A Minibinder for a PilZ Domain-Containing Protein from Planctomycetota

The target is a PilZ domain-containing protein from Planctomycetota; the sequence used may be only one domain of it.

Target sequence: MAYITAKPQGTATRKPADIVREWLEQAASEGRPDHYSGKRKHPRIDWYAPAIVRVRAGQPDERAYYGQCSNLSTKGAAVRCSEGVPEGSIVVLHINDGEESVSAKVKHCSVGVGSYLLGLEFLLDAT

Starting minibinder, the first reference: MDEKYEKEFKKLSKKEQKKFAKKAFKLANKDEKLRELIDKYFDEKGHSPEEVLIVAFGYLKEQ

The two are predicted to dock like this:
Amino acid sequence: MAYITAKPQGTATRKPADIVREWLEQAASEGRPDHYSGKRKHPRIDWYAPAIVRVRAGQPDERAYYGQCSNLSTKGAAVRCSEGVPEGSIVVLHINDGEESVSAKVKHCSVGVGSYLLGLEFLLDAT
Amino acid sequence: MDEKYEKEFKKLSKKEQKKFAKKAFKLANKDEKLRELIDKYFDEKGHSPEEVLIVAFGYLKEQ
Repeated sequence: MAYITAKPQGTATRKPADIVREWLEQAASEGRPDHYSGKRKHPRIDWYAPAIVRVRAGQPDERAYYGQCSNLSTKGAAVRCSEGVPEGSIVVLHINDGEESVSAKVKHCSVGVGSYLLGLEFLLDAT
Repeated sequence: MDEKYEKEFKKLSKKEQKKFAKKAFKLANKDEKLRELIDKYFDEKGHSPEEVLIVAFGYLKEQ
């Protein structure tokens, strides 16, 4: 079933970087360090959480796809998804059933066996 | 996937299914068997997020 996220009412909008920092705090509390994270340019935390990927956000043909976040860093997230999203697309990501969201660019969309792995890069410079 | 658990899961409201998803993935951060099962159904069998949740639902019922 498609999930249509209601916009937050009366909630102050935080900067994208602050939202990502809070997600990383949740991931650090619940997840586990990736064994190889200390060897990466942008260390990742292995953290499983529900995710919603909104494509064409704010347009009449907006779609919300359900997925599962599998890891997270300061720069991006990996999300397993039942639908593919083309590389270069701008999406809106919600993690862990939260009202707050961060825009991201789809850097990779890998086709597995009947599912897709999205590599998302957060757009942190939004004003 | 056990038809009994699929039937039970689908009787849940959408709100209950959403709450279960958050619980299930949180538990998968600590339960290696559950994590491996989730990964198997996503990566090897290509199931949708809903189908993977049904598999997780059955696993947790057997605990």

Every structure and every effect on binding described here is computed with a structure prediction model, and none has been measured.

Round 1. Two substitutions are made together in helix 3 of the starting design: glutamate 32 to arginine and aspartate 39 to isoleucine. The pair is predicted to be strongly deleterious, so the reference stays as it is. In the reference, Glu32 forms a salt bridge with target Arg32, while Asp39 hydrogen-bonds to target Tyr48, rests against it and pairs with target Arg80. The variant has no reliably modelled placement, so its new contacts cannot be read. A likely reason is charge: both substitutions remove an acid that faces a target arginine. The round cannot say which loss matters more.

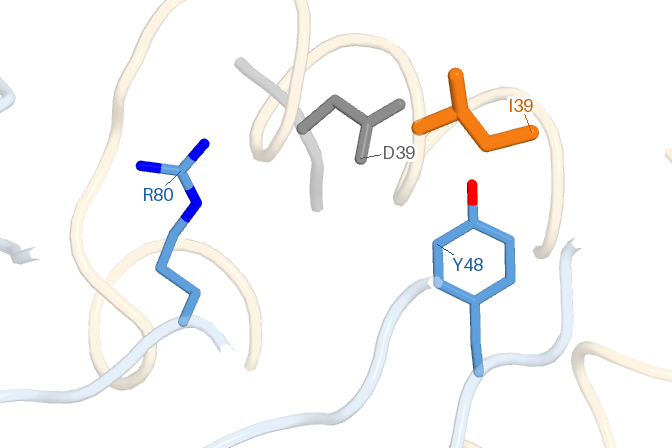
Aspartate 39 to isoleucine, with the old side chain in gray, the new one in orange and target residues Tyr48 and Arg80 in blue. Each close-up shows one of several predicted models, with close polar atoms joined by dashes; the text follows the consensus of the predictions, so the two can differ.

Round 2. The next pair is lysine 30 to phenylalanine, in helix 2, and glutamate 44 to glutamine, in helix 3. Predicted binding is essentially unchanged, and neither substitution is carried forward. Lys30 only grazes target Glu30 and Arg32; Phe30 lies against target Glu30. Glu44 sits at the margin near target Val113, and Gln44 has no lasting contact there. Nearby, binder Lys26 gains a salt bridge with target Glu30, but the backbone of binder Asn29 loses its hydrogen bond to target Arg32. Gains and losses may roughly cancel.

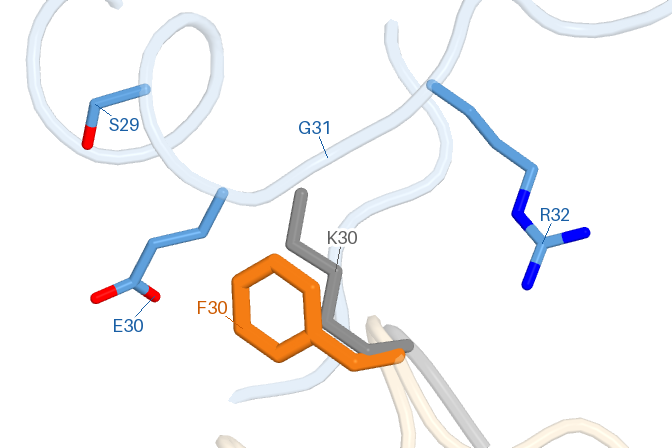
Lysine 30 to phenylalanine, shown with target residues Ser29, Glu30, Gly31 and Arg32.

Round 3. Here a single substitution, aspartate 39 to tyrosine, is tested in helix 3 of the starting design. The modelled interface deteriorates badly, and the reference is kept. Asp39 offers target Tyr48 a hydrogen bond and target Arg80 an opposite charge. No trustworthy arrangement is predicted for the variant, so the fate of those contacts is unknown. Because nothing else changes, the loss can be assigned to this position. Tyrosine can still hydrogen-bond, but it carries no negative charge to balance Arg80, which probably contributes.

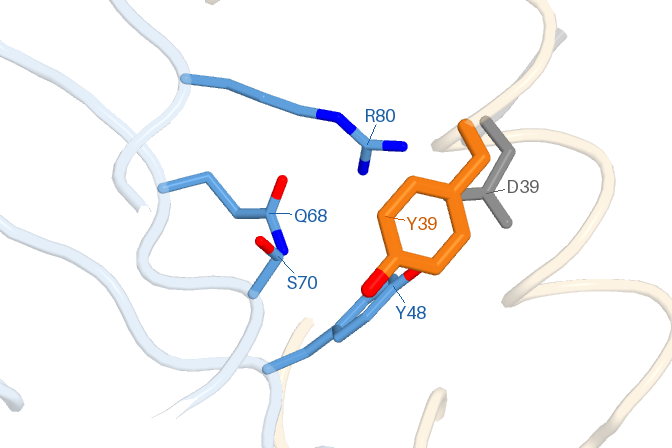
Aspartate 39 to tyrosine, with the variant laid onto the earlier design's pose and target residues Tyr48, Gln68, Ser70 and Arg80 drawn.

Round 4. Three substitutions are combined: phenylalanine 25 to valine and asparagine 29 to tyrosine, both in helix 2, and proline 49 to tyrosine, in helix 4. Predicted binding is greatly reduced, and none of the three is kept. In the reference, Phe25 covers target Tyr48, Ala49, Pro50 and Gln68. Asn29 lies against target Glu30, Trp47 and Tyr48; its side chain hydrogen-bonds to the backbone of Tyr48, and its own backbone bonds to target Arg32. Pro49 touches target Tyr66 and Ser82. The variant's placement is too uncertain to show what replaces these contacts. Size may matter, since valine is much smaller than phenylalanine and tyrosine much larger than asparagine, but the three effects cannot be separated.

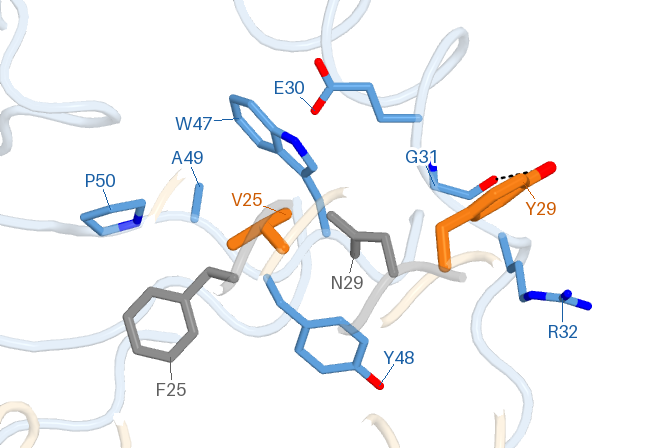
Asparagine 29 to tyrosine and phenylalanine 25 to valine, near target residues Glu30, Gly31, Arg32, Trp47, Tyr48, Ala49 and Pro50.

Round 5. Position 25 in helix 2 is now changed alone, from phenylalanine to leucine. The substitution is predicted to be neutral, and phenylalanine remains in the reference. Leu25 reaches the same four target residues as Phe25: Tyr48, Ala49, Pro50 and Gln68. The one recorded loss is the hydrogen bond from the backbone of binder Asn29 to target Arg32. Leucine is also large and apolar, which probably lets it cover the same surface without the aromatic ring.

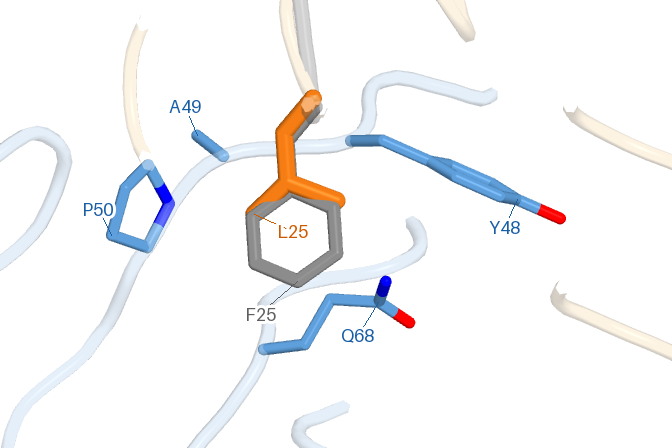
Phenylalanine 25 to leucine, beside target residues Tyr48, Ala49, Pro50 and Gln68.

Round 6. Glutamate 32, in helix 3, is replaced by aspartate in the starting design. Predicted binding is improved, and aspartate 32 enters the new reference. Both side chains are acidic, and both form a salt bridge with target Arg32. The contacts therefore do not explain the gain. The only certain chemical difference is length: aspartate is one carbon shorter, and that may suit this spot better.

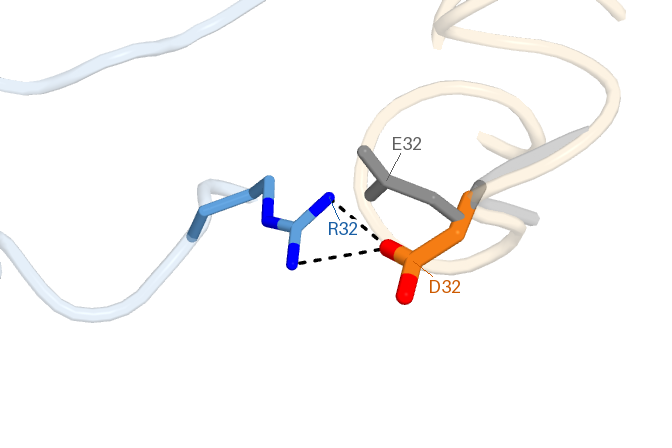
Glutamate 32 to aspartate, opposite target residue Arg32.

Round 7. With aspartate 32 in place, three substitutions are introduced: phenylalanine 25 to isoleucine in helix 2, arginine 35 to tyrosine in helix 3, and proline 49 to valine in helix 4. Together they are predicted to be strongly deleterious, and the reference is unchanged. Phe25 still covers target Tyr48, Ala49, Pro50 and Gln68. Arg35 lies against target Arg32 and Tyr48, close to the like charge of Arg32, but also pairs with target Asp46. Pro49 touches target Tyr66, Gly67, Cys81 and Ser82. The variant gives no dependable view of its new contacts. Tyrosine cannot supply the positive charge that pairs with Asp46, a plausible part of the cost, though the other two substitutions may share it.

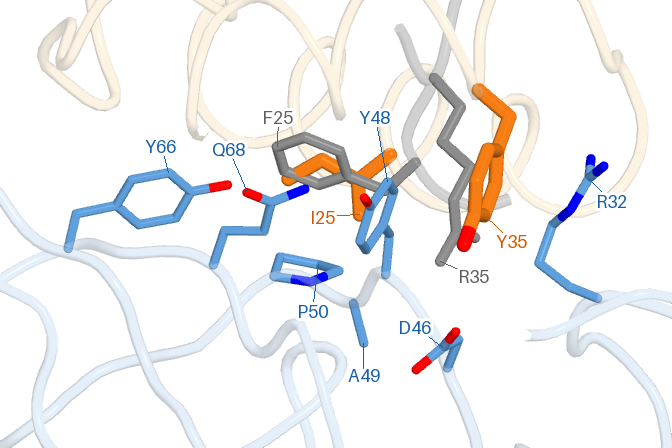
Phenylalanine 25 to isoleucine and arginine 35 to tyrosine, with target residues Arg32, Asp46, Tyr48, Ala49, Pro50, Tyr66 and Gln68.

Round 8. This round combines aspartate 32 back to glutamate and leucine 37 to phenylalanine, both in helix 3, with alanine 56 to proline, in helix 4. The modelled interface deteriorates, plainly though not as drastically as in round 7, and aspartate 32 stays. Positions 37 and 56 have no lasting target contact before or after. Glu32 does not keep the salt bridge to target Arg32, and the whole binder shifts. Binder Lys22 loses target Asn96, Asn29 loses Trp47 and Arg35 loses Arg32. In return, Lys18 pairs with target Asp97, Ala28 meets Tyr48 and Phe42 meets Gly67. The lost charge pair may contribute, but the cause of the shift cannot be assigned to one substitution.

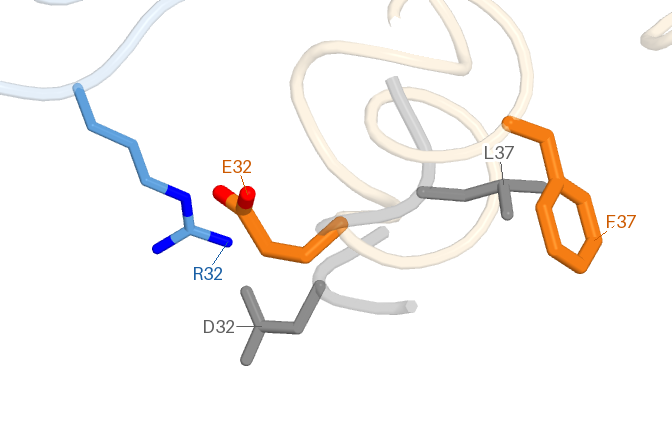
Aspartate 32 to glutamate and leucine 37 to phenylalanine, with target residue Arg32.

Round 9. Phenylalanine 25 to tyrosine and lysine 30 to arginine, in helix 2, are joined by aspartate 39 to glutamate, in helix 3. Taken together, they leave predicted binding about where it was, and the reference is retained. Tyr25 covers the same target residues as Phe25. Position 30 remains marginal, with Arg30 near target Ser29 and Arg32 where Lys30 was near Ser29 and Glu30. Glu39 keeps the hydrogen bond to target Tyr48 and the salt bridge to Arg80, but no longer rests against Tyr48. Keeping the acid's charge probably helps preserve the pairing with Arg80. A gain at one position could still be hiding a cost at another.

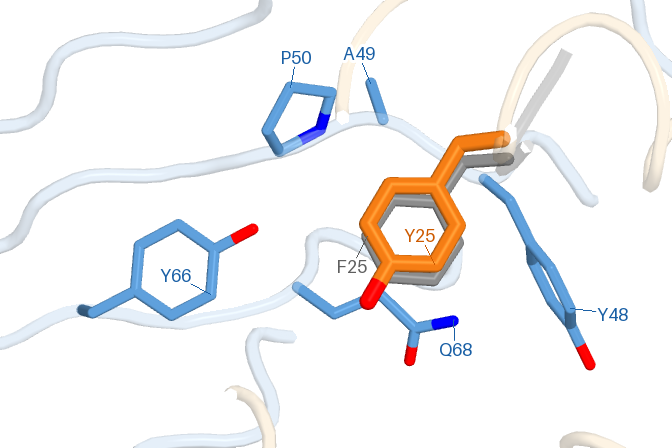
Phenylalanine 25 to tyrosine, with target residues Tyr48, Ala49, Pro50, Tyr66 and Gln68.

Round 10. Phenylalanine 25 to tyrosine, in helix 2, appears again, this time with serine 48 to threonine, in the loop before helix 4. The pair is predicted to be beneficial, and both substitutions join the reference. Tyr25 again covers target Tyr48, Ala49, Pro50 and Gln68. Thr48 stays on the fringe, near target Gly114 and now also Ser115. Binder Asn29 loses its contact with target Gly31. Tyrosine keeps the aromatic ring and adds a polar hydroxyl, which may suit a patch containing both apolar and polar residues. The gain still belongs to the pair, not to tyrosine alone.

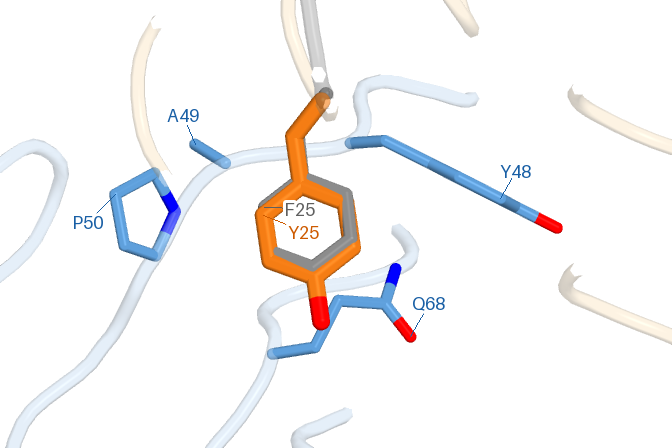
Phenylalanine 25 to tyrosine, with target residues Tyr48, Ala49, Pro50 and Gln68.

Round 11. Isoleucine 38, in helix 3, is cut back to alanine, with no other substitution. This is predicted to be strongly deleterious, and isoleucine is kept. Ile38 rests against target Tyr48; Ala38 has no lasting target contact. Losses extend further: binder Lys26 leaves target Glu30, Phe42 leaves Gln68, and a backbone hydrogen bond between binder Gly46 and target Gly114 disappears. New contacts from Phe42 to target Ser115 and from Thr48 to Ser82 do not make up for them. The simplest inference is size: alanine is too small to replace the apolar contact with Tyr48.

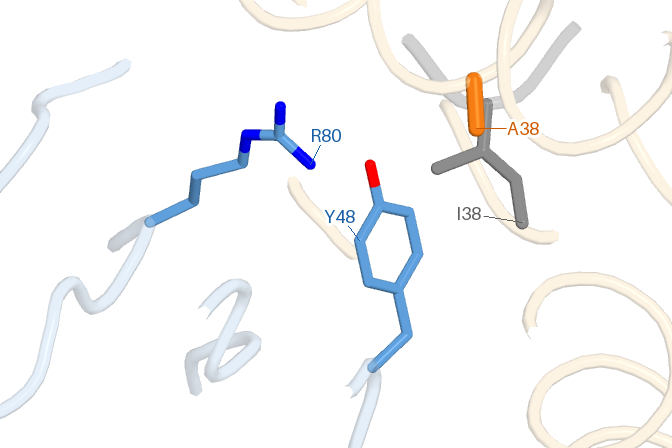
Isoleucine 38 to alanine, with target residues Tyr48 and Arg80.

Round 12. Three substitutions are made at once: lysine 14 to glutamate in helix 2, glutamate 44 to lysine in helix 3, and histidine 47 to tyrosine in the loop before helix 4. Predicted binding is improved, and all three enter the reference. Position 14 has no lasting target contact with either residue. Lys44 comes marginally close to target Val113, while Tyr47 stays near target Ser115 but no longer near Gly114. These faint changes do not explain the gain, and the round does not reveal which substitution, or which combination, produces it.

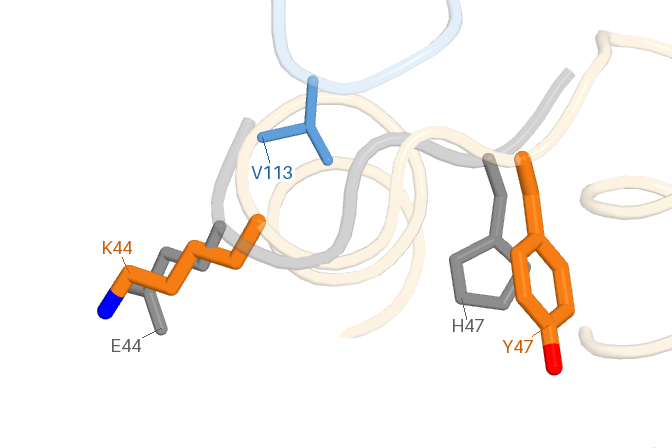
Histidine 47 to tyrosine and glutamate 44 to lysine, with target residue Val113.

Round 13. Tyrosine 25 is returned to phenylalanine, in helix 2, while aspartate 39 becomes glutamate, in helix 3. The modelled interface is far worse, and the reference keeps tyrosine 25 and aspartate 39. Yet the listed contacts survive: Phe25 covers the same four target residues, and Glu39 retains its hydrogen bond to target Tyr48, its contact with that residue and its salt bridge to Arg80. The contacts therefore leave the drop unexplained. It shows that a similar contact pattern need not mean similar predicted binding, and it does not separate the two positions.

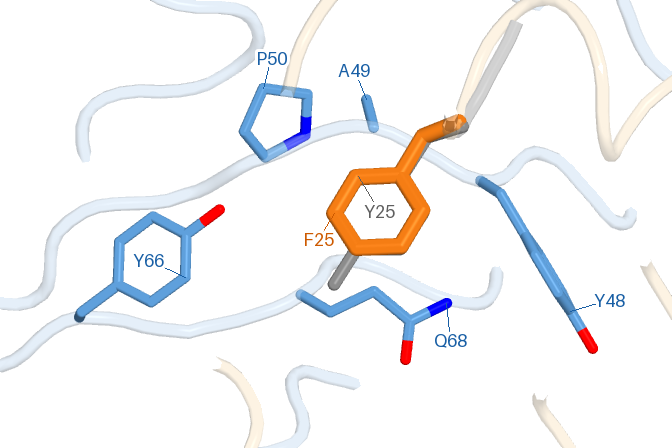
Tyrosine 25 to phenylalanine, with target residues Tyr48, Ala49, Pro50, Tyr66 and Gln68.

Round 14. Two neighbouring parts of helix 2 change together: lysine 26 to arginine and asparagine 29 to leucine. Predicted binding is sharply reduced, and neither substitution is accepted. Lys26 lies against target Glu30. Asn29 touches Glu30, Trp47 and Tyr48, with its side chain hydrogen-bonded to the backbone of Tyr48 and its backbone bonded to target Arg32. No confident arrangement emerges for the variant. Leucine's side chain cannot form hydrogen bonds, so losing the one to Tyr48 is a reasonable suspect, although the change at position 26 is not ruled out.

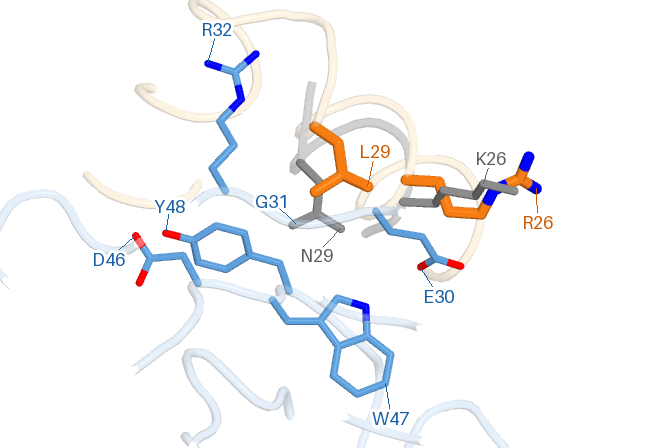
Asparagine 29 to leucine and lysine 26 to arginine, with target residues Glu30, Gly31, Arg32, Asp46, Trp47 and Tyr48.

Round 15. Lysine 7, in helix 1, is changed to arginine. The effect is predicted to be neutral, and lysine stays in the reference. Neither side chain has a lasting contact with the target. The substitution also preserves the positive charge, so little change is unsurprising.

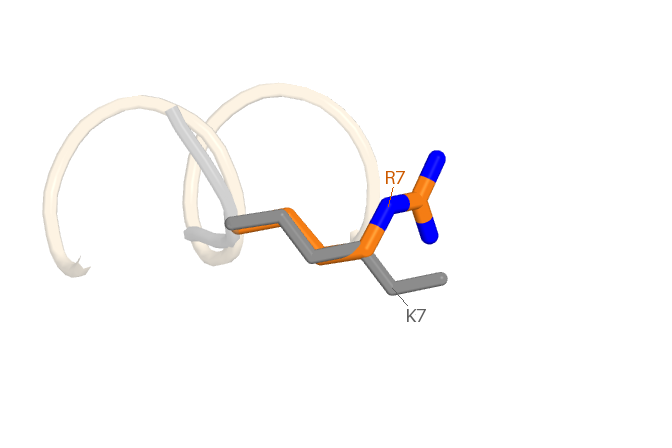
Lysine 7 to arginine, with no target residue close enough to be drawn.

Round 16. Lysine 18 to arginine, in helix 2, is combined with aspartate 39 to glutamate, in helix 3, and leucine 53 to glycine, in helix 4. The combination is predicted to be strongly deleterious, leaving the reference untouched. Position 18 only skims target Asp97 in both versions, and position 53 has no lasting target contact. Glu39 still rests against target Tyr48 but loses both its hydrogen bond there and its salt bridge to Arg80. The binder moves as a whole: Pro49 loses target Gly67, Cys81 and Ser82, while Ala28 gains Tyr48 and Tyr47 gains Tyr66. Losing the charge pair with Arg80 probably hurts, but what sets off the movement remains unresolved.

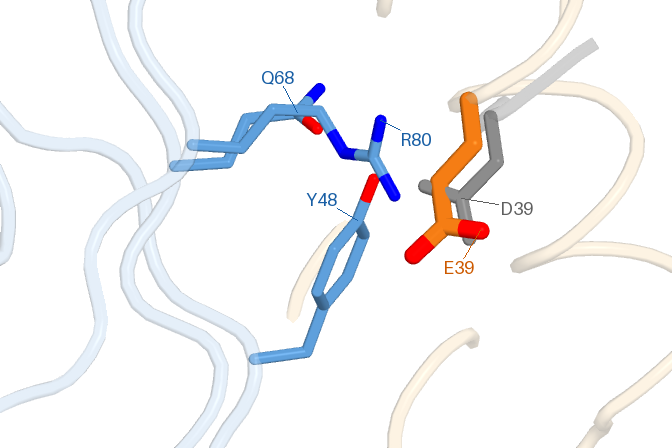
Aspartate 39 to glutamate, with the old binder laid onto the new pose and target residues Tyr48, Gln68 and Arg80 drawn.

Round 17. Leucine 27, in helix 2, becomes isoleucine. Predicted binding is unchanged, and leucine is retained. The position has no lasting target contact with either residue, and the two side chains are apolar and equal in size, which fits the flat result.

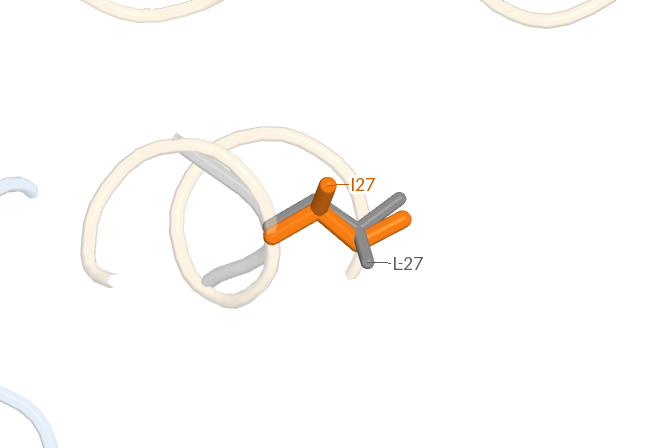
Leucine 27 to isoleucine, with no target residue close enough to be drawn.

Round 18. Lysine 45, near the end of helix 3, is replaced by valine. The substitution is predicted to be neutral, and the reference keeps lysine. Both side chains make only a fleeting approach to target Val113. The exchange of a charged residue for an apolar one probably matters little because the position contributes so little contact.

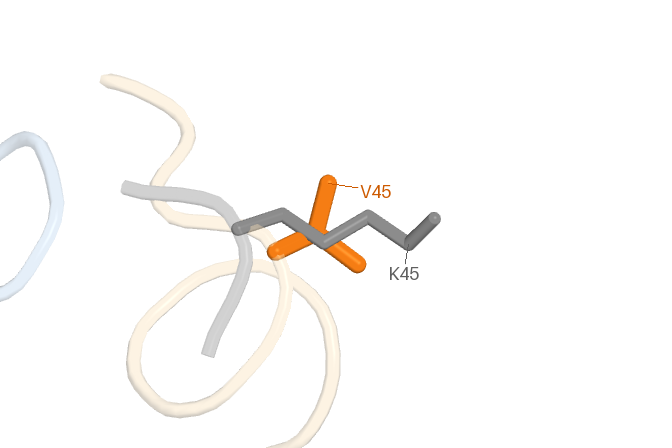
Lysine 45 to valine, with no target residue close enough to be drawn.

The best design overall is the reference from round 12. It differs from the starting design by six substitutions: lysine 14 to glutamate, phenylalanine 25 to tyrosine, glutamate 32 to aspartate, glutamate 44 to lysine, histidine 47 to tyrosine and serine 48 to threonine. Its predicted binding is far better than that of the start, and its interface is modelled with confidence.

Final design: MDEKYEKEFKKLSEKEQKKFAKKAYKLANKDDKLRELIDKYFDKKGYTPEEVLIVAFGYLKEQ

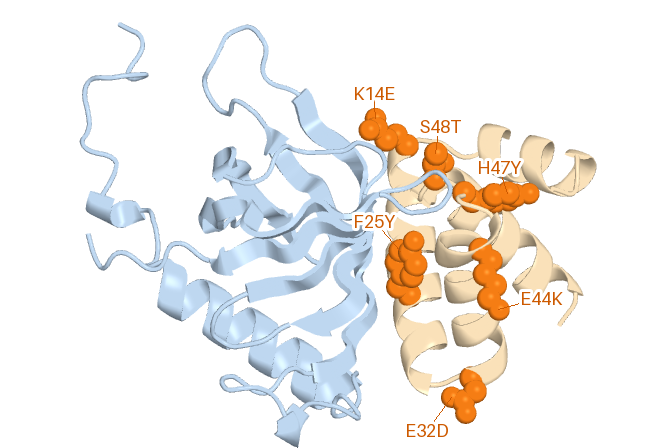
The whole final complex, with the target in pale blue, the binder in pale orange and the side chains that differ from the start as orange spheres.

What this target wants, according to the predictions, is a binder whose helices 2 and 3 carry most of the interface, with Pro49 of helix 4 adding contacts at target Tyr66, Gly67, Cys81 and Ser82. Position 25 favors a large side chain over target Tyr48, Ala49, Pro50 and Gln68. Tyrosine is the choice in the best design, and leucine matched phenylalanine when tested alone; valine and isoleucine appeared only in failed combinations, so their own effects are uncertain.

The target's arginines call for acids. At position 32 the predictions favor aspartate, supported by a single-substitution gain. At position 39 they also favor aspartate, opposite Arg80 and Tyr48: tyrosine alone was strongly unfavorable, while glutamate was neutral in one combination and strongly unfavorable in two others. Position 38 needs an apolar side chain larger than alanine against Tyr48. Asparagine 29, with its hydrogen bonds, is best kept, as are Lys26 near target Glu30, Arg35 near Asp46 and Pro49, though these four were changed only in groups. Phe42 and Asp43, which also contact the target, were never changed.

The edge is more forgiving. Positions 7, 27 and 45 accepted single substitutions without a predicted change, and the changes at 14, 44 and 47 helped as a set for reasons the contacts do not show. The predictions favor avoiding the loss of acids opposite the target's arginines, the trimming of Ile38, and several simultaneous changes among the central contacts. They also favor testing substitutions singly where possible, because a preserved set of contacts does not guarantee preserved predicted binding.